# Tuning a minibinder against a Bacillaceae acetyltransferase

The target is an acetyltransferase from Bacillaceae: MMIRKAKKEDSNRLSDLAYKSKAYWGYSKEFLEKCKVDLTVTETYIENNLVYVIEESDEVIGFYSLSITERKLDALFIDPNYIGKGIGKLLWSHLLQQAKQLHIEDFTIDSDPYAEAFYLKMGAERIGEIQSTVFPERRLPLLCVKMEAV

The starting design is a 69-residue minibinder: VPRYADMTYIEFWAYAEREGYEEVEREAKRQLREENPDSERLRNQLHYARRMRRREENGGMGGSDAAQF

All the structures here are computer models, and every gain, loss or tie in binding is calculated, not measured.

The binder's first helix rests Y9 and W13 on the target's strand and loop from Q131 to P136. Its third helix presents R51, R54 and R55 to the target's acidic D110, D74 and D38, respectively. The binder then ends in a long tail that runs across the target, with M61 by the target's Y45, D65 between its K22 and R138, and F69 against its L76, I78 and F118.

Each mutant is built on the best design so far, the baseline, and compared with it. Changes always refer to binder residues.

1. The binder bearing Y9→D is predicted to outperform the starting design. The tyrosine, on the first helix, only leans on the target's Q131. Aspartate hydrogen-bonds to that glutamine and also packs against the target's P136. A short hydrogen-bond acceptor seems to suit this polar partner better than a large ring does. D9 joins the baseline.

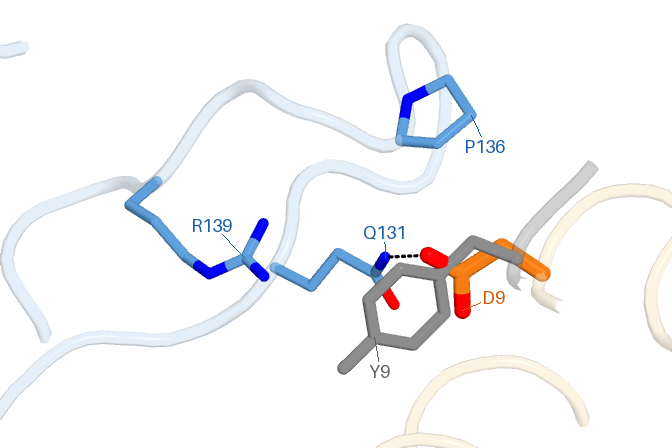
Y9→D beside the target's Q131, P136 and R139, with the old side chain in gray, the new one in orange and target residues in blue. Here and below, any dashes link polar atoms that lie close in one sampled model; the description keeps to bonds found in a majority of the models.

2. Applied to this baseline, W13→F is predicted to be severely detrimental to binding. Tryptophan reaches from the first helix across the target's S132 to P136, while phenylalanine touches only P136. The binder's D9 also loses its packing on that proline. Being aromatic is apparently not enough, and the loop seems to need tryptophan's broad double ring. W13 stays.

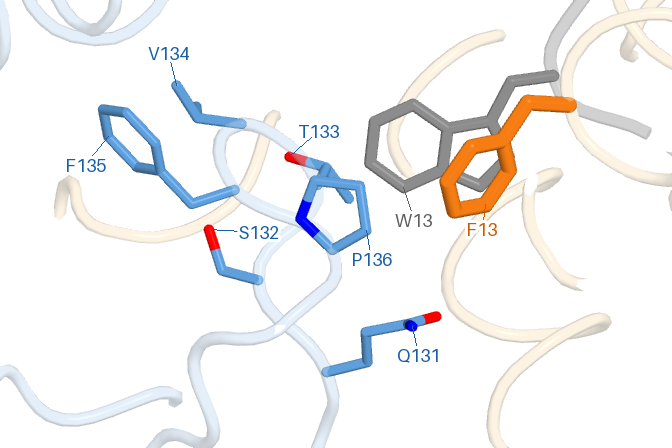
W13→F with the target's residues Q131 through P136.

3. For N58→R, the computed effect on binding is strongly unfavorable. At the end of the third helix, asparagine packs on the target's Y45 and hydrogen-bonds to its N48, while its backbone bonds to the target's T42. With arginine, the binder has no reliable modelled placement. The long, charged side chain may not fit a site that accommodates a compact amide.

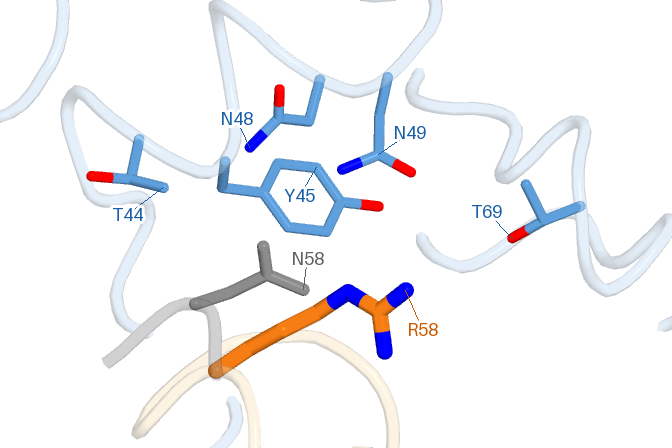
N58→R near the target's T44, Y45, N48 and N49.

4. Carrying G60→N, the binder is expected to attach far less firmly. This glycine, early in the tail, only grazes the target's V37, T40, T42 and Y45, yet replacing it leaves the complex without a dependable structure. Glycine needs little room and allows backbone angles that other residues resist, and either property could matter here.

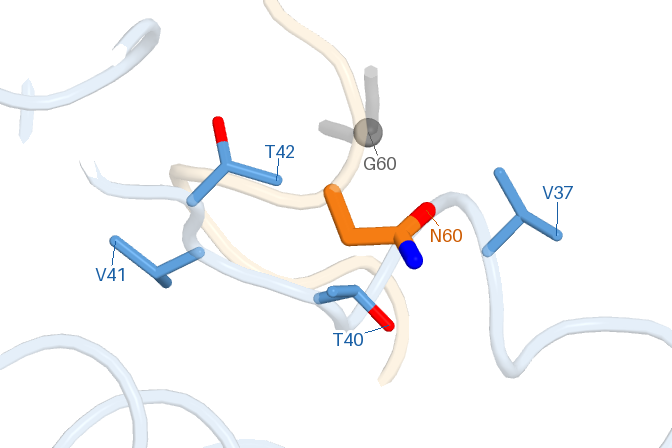
G60→N overlaid on the baseline's pose, by the target's V37, T40, V41 and T42.

5. With S64→N, predicted affinity declines from the baseline. The tail's serine packs on the target's D110 and hydrogen-bonds to both the side chain and backbone of its T133. Asparagine keeps bonding to T133 and adds bonds to the target's D110 and the backbone of its Q131. Next door, though, the binder's G63 loses its backbone bonds to the target's D38 and K72. The larger residue may win its own contacts by pushing the tail out of place.

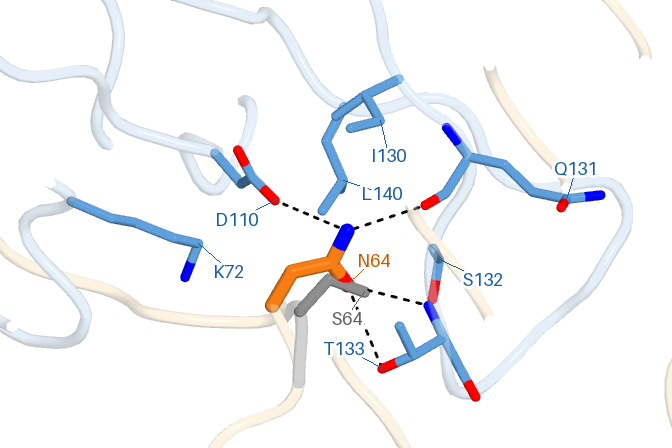
S64→N among the target's K72, D110, Q131, S132, T133 and L140.

6. The D65→R mutant is modelled as a badly compromised binder. Aspartate forms salt bridges from the tail to the target's K22 and R138 and a hydrogen bond to its S132. Arginine yields no trustworthy binding arrangement. The likely trouble is that a positive charge now occupies a position flanked by positive target residues.

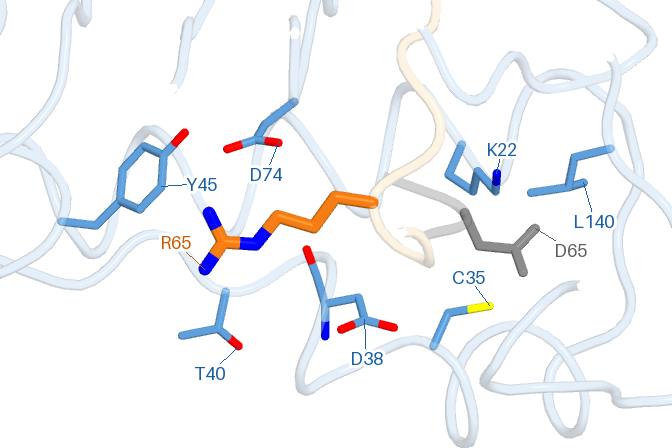
D65→R with the target's K22, C35, D38, D74 and L140.

7. The binder bearing Q68→E falls far short of the baseline in predicted binding. Near the tail's tip, glutamine packs against the target's D112. Glutamate has almost the same shape and even gains a hydrogen bond to the target's W25, but it brings a negative charge up to D112. That repulsion plausibly outweighs the new bond. Farther away, the binder's R54 also loses its hydrogen bond to the target's N49.

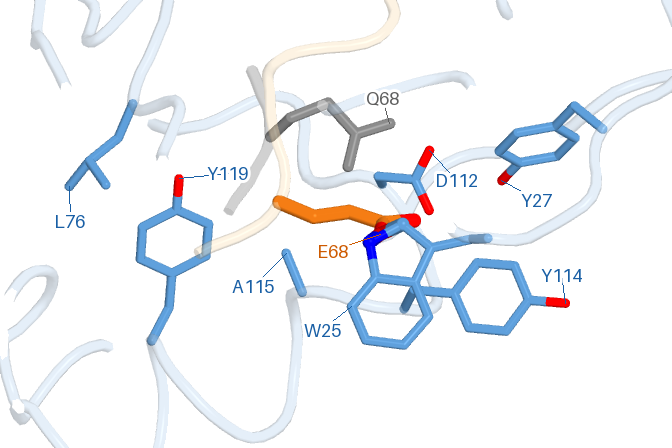
Q68→E near the target's W25, Y27, D112 and Y114.

8. D65→E is predicted to be beneficial for binding. Glutamate preserves the salt bridges to the target's K22 and R138 and the bond to its S132. It gives up packing on the target's L140, but gains packing on its C35 and D38 and a backbone bond to D38. The extra methylene may let the charge reach its partners while the tail settles more comfortably, despite the target's like-charged D112 nearby. E65 is carried forward.

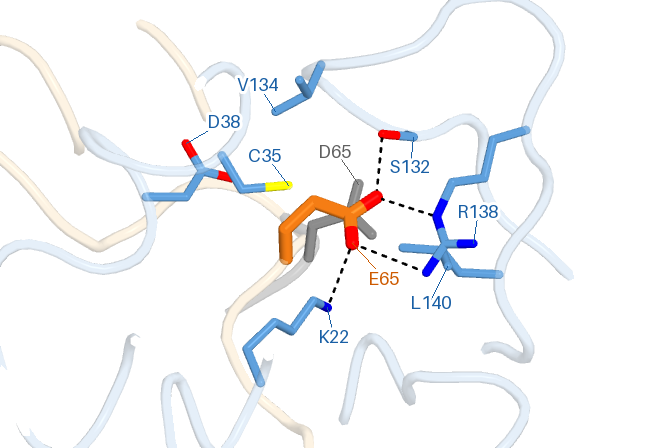
D65→E amid the target's K22, C35, D38, S132 and R138.

9. The calculated effect of E65→N is sharply unfavorable. Asparagine can hydrogen-bond, but cannot replace glutamate's salt bridges to the target's K22 and R138, and no convincing complex emerges. Since asparagine is about the size of the original aspartate, negative charge looks like the main requirement here and length a refinement.

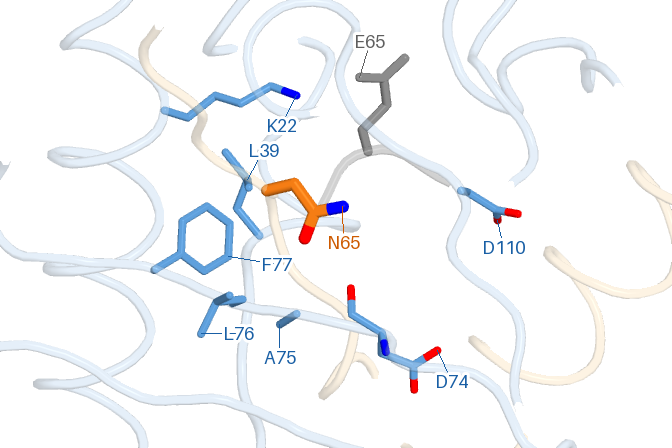
E65→N placed on the baseline's pose, with the target's K22, L39, D74, F77 and D110.

10. Carrying R54→N, the binder is expected to hold on about as firmly as before. The arginine on the third helix makes a salt bridge to the target's D74 and packs on its E70, but also sits close to its positive K72. Asparagine scarcely reaches this patch, while the binder's N58 gains a hydrogen bond to the target's N48. Lost attraction, relieved repulsion and small adjustments may cancel. The baseline keeps R54.

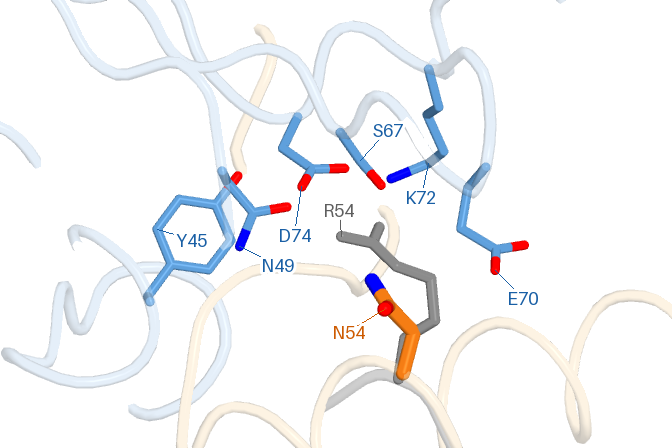
R54→N facing the target's N49, S67, E70, K72 and D74.

11. With H47→Y, computed affinity shows no real departure from the baseline. Both rings extend from the third helix to rest on the target's I130, and tyrosine finds no additional partner. The contact seems indifferent to which ring supplies it, so the change is not kept.

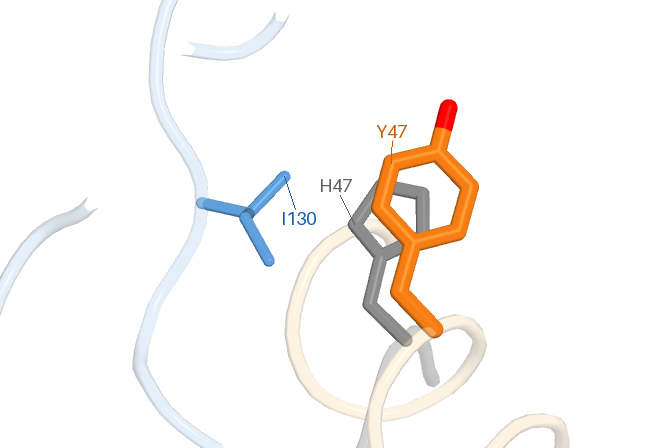
H47→Y next to the target's I130.

12. The N58→D mutant is predicted to be a much weaker binder. Aspartate retains asparagine's backbone bond to the target's T42 and its packing on the target's Y45, so the local contacts do not explain the drop. Along the tail, the binder's M61 loses a backbone bond to the target's V37, and its Q68 loses a bond to the target's D112. Taken with the arginine result, this suggests that position 58 prefers a neutral side chain.

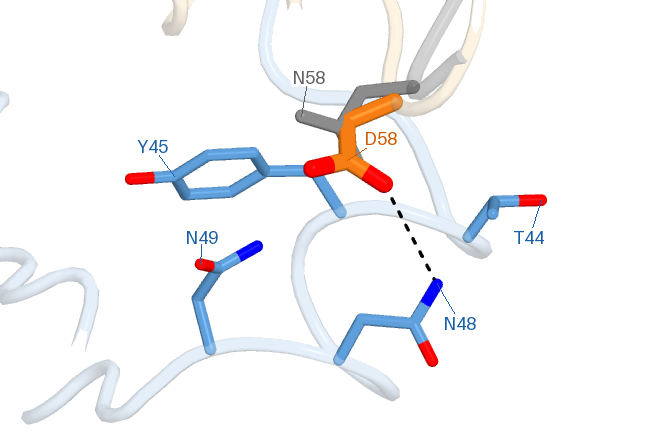
N58→D alongside the target's T44, Y45, N48 and N49.

13. The binder bearing N36→D + H47→S + R54→N outperforms the baseline in the predictions. Position 36, in a binder loop, has no lasting target contact before or after. On the third helix, S47 largely withdraws from the target's I130, and N54 gives up the salt bridge to its D74. Meanwhile, the binder's N58 gains a hydrogen bond to the target's N48, M61 packs on its T40, and the G62 backbone bonds to its K72.

Smaller side chains on the helix may let the tail seat better. However, R54→N alone was neutral and the other changes were not tested singly, so no individual change can take the credit. All three enter the baseline.

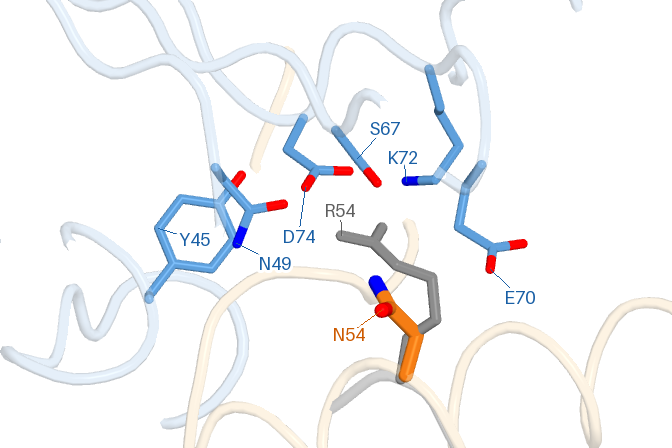
R54→N, from the combined mutant, with the target's N49, S67, E70, K72 and D74.

14. F69→M is predicted to be roughly neutral for binding. The terminal phenylalanine packs on the target's I78, G88, A115 and F118. Methionine covers much the same surface, trading A115 for the target's L76, and the residue's backbone bond moves from the target's W25 to L76. This greasy site seems to accept a flexible chain as readily as a ring. F69 remains.

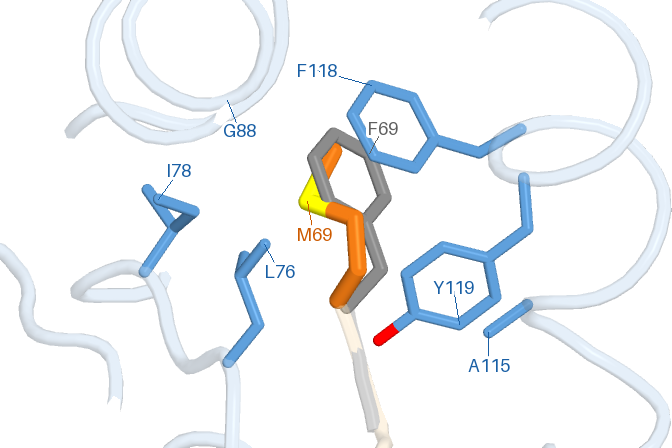
F69→M among the target's L76, I78, G88, A115 and F118.

15. For R55→E, the modelled effect is very unfavorable. Arginine reaches from the third helix to pack on the target's V37 and form a salt bridge with its D38. Glutamate leaves the binder with no credible docked position, probably because it turns that attraction into repulsion.

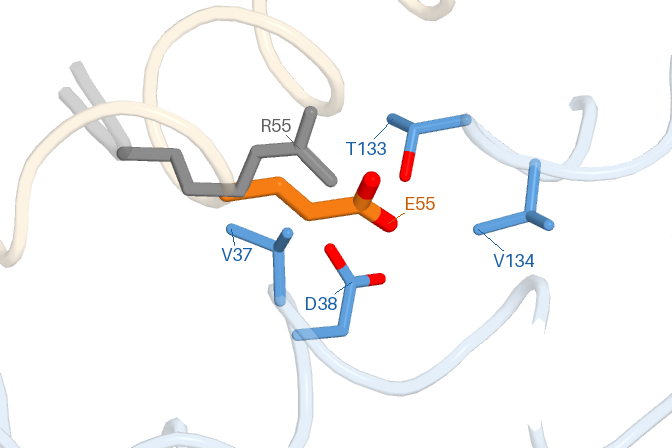
R55→E superimposed on the baseline's pose, near the target's V37, D38, T133 and V134.

16. Carrying G60→E, the binder is expected to attach much more weakly. Glycine just brushes the target around V37 and T40, and with glutamate the model cannot settle on a bound structure. Neutral asparagine had the same effect, which points to crowding or backbone geometry more than to charge.

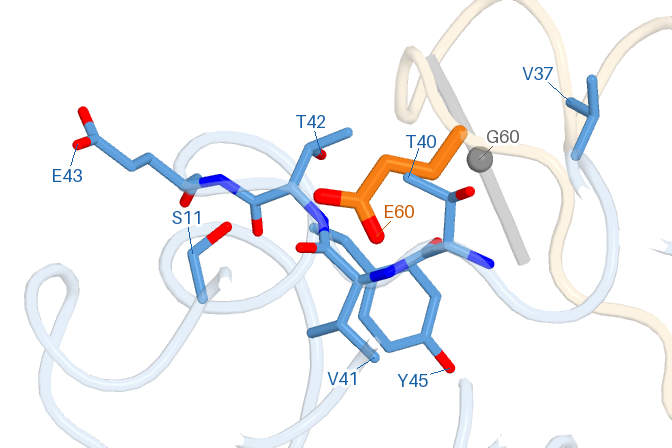
G60→E laid over the baseline's pose, beside the target's V37, T40, V41, T42 and Y45.

The best design overall comes from mutant 13 and carries Y9→D + N36→D + H47→S + R54→N + D65→E. It is predicted to bind far better than the starting design, with a confidently modelled interface.

Its sequence is: VPRYADMTDIEFWAYAEREGYEEVEREAKRQLREEDPDSERLRNQLSYARRMRNREENGGMGGSEAAQF

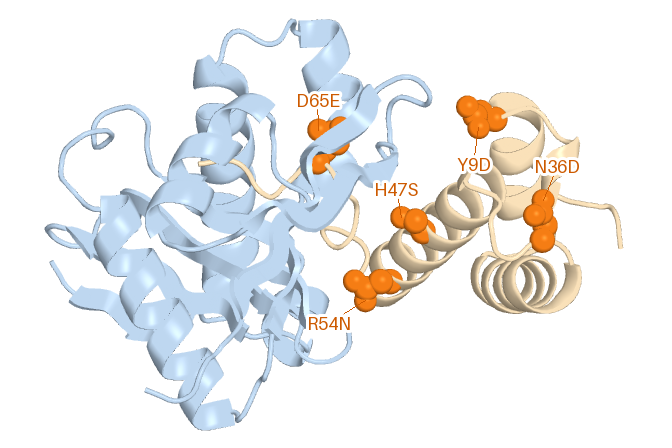
The final complex, with the target in pale blue, the binder in pale orange and the side chains that differ from the start as orange spheres.

So what does this target want from a binder? On the helices, the predictions favor tryptophan at 13 to cover the target's T133–P136 loop, aspartate at 9 to bond with its Q131, arginine at 55 opposite its D38, and a compact, neutral asparagine at 58. Positions 47 and 54 are more forgiving and can be small and polar.

In the tail, they favor glycine at 60, a small serine at 64, and an acid at 65, preferably glutamate, between the target's K22 and R138. Position 68 does better with neutral glutamine beside the target's D112, and 69 accepts either phenylalanine or methionine. The binder's R51 and M61 also contribute to the modelled interface, though neither was varied.

The predictions argue against shrinking the ring at 13, adding bulk at 60 or 64, removing the negative charge at 65, introducing either charge at 58, or placing an acid at 55 or 68.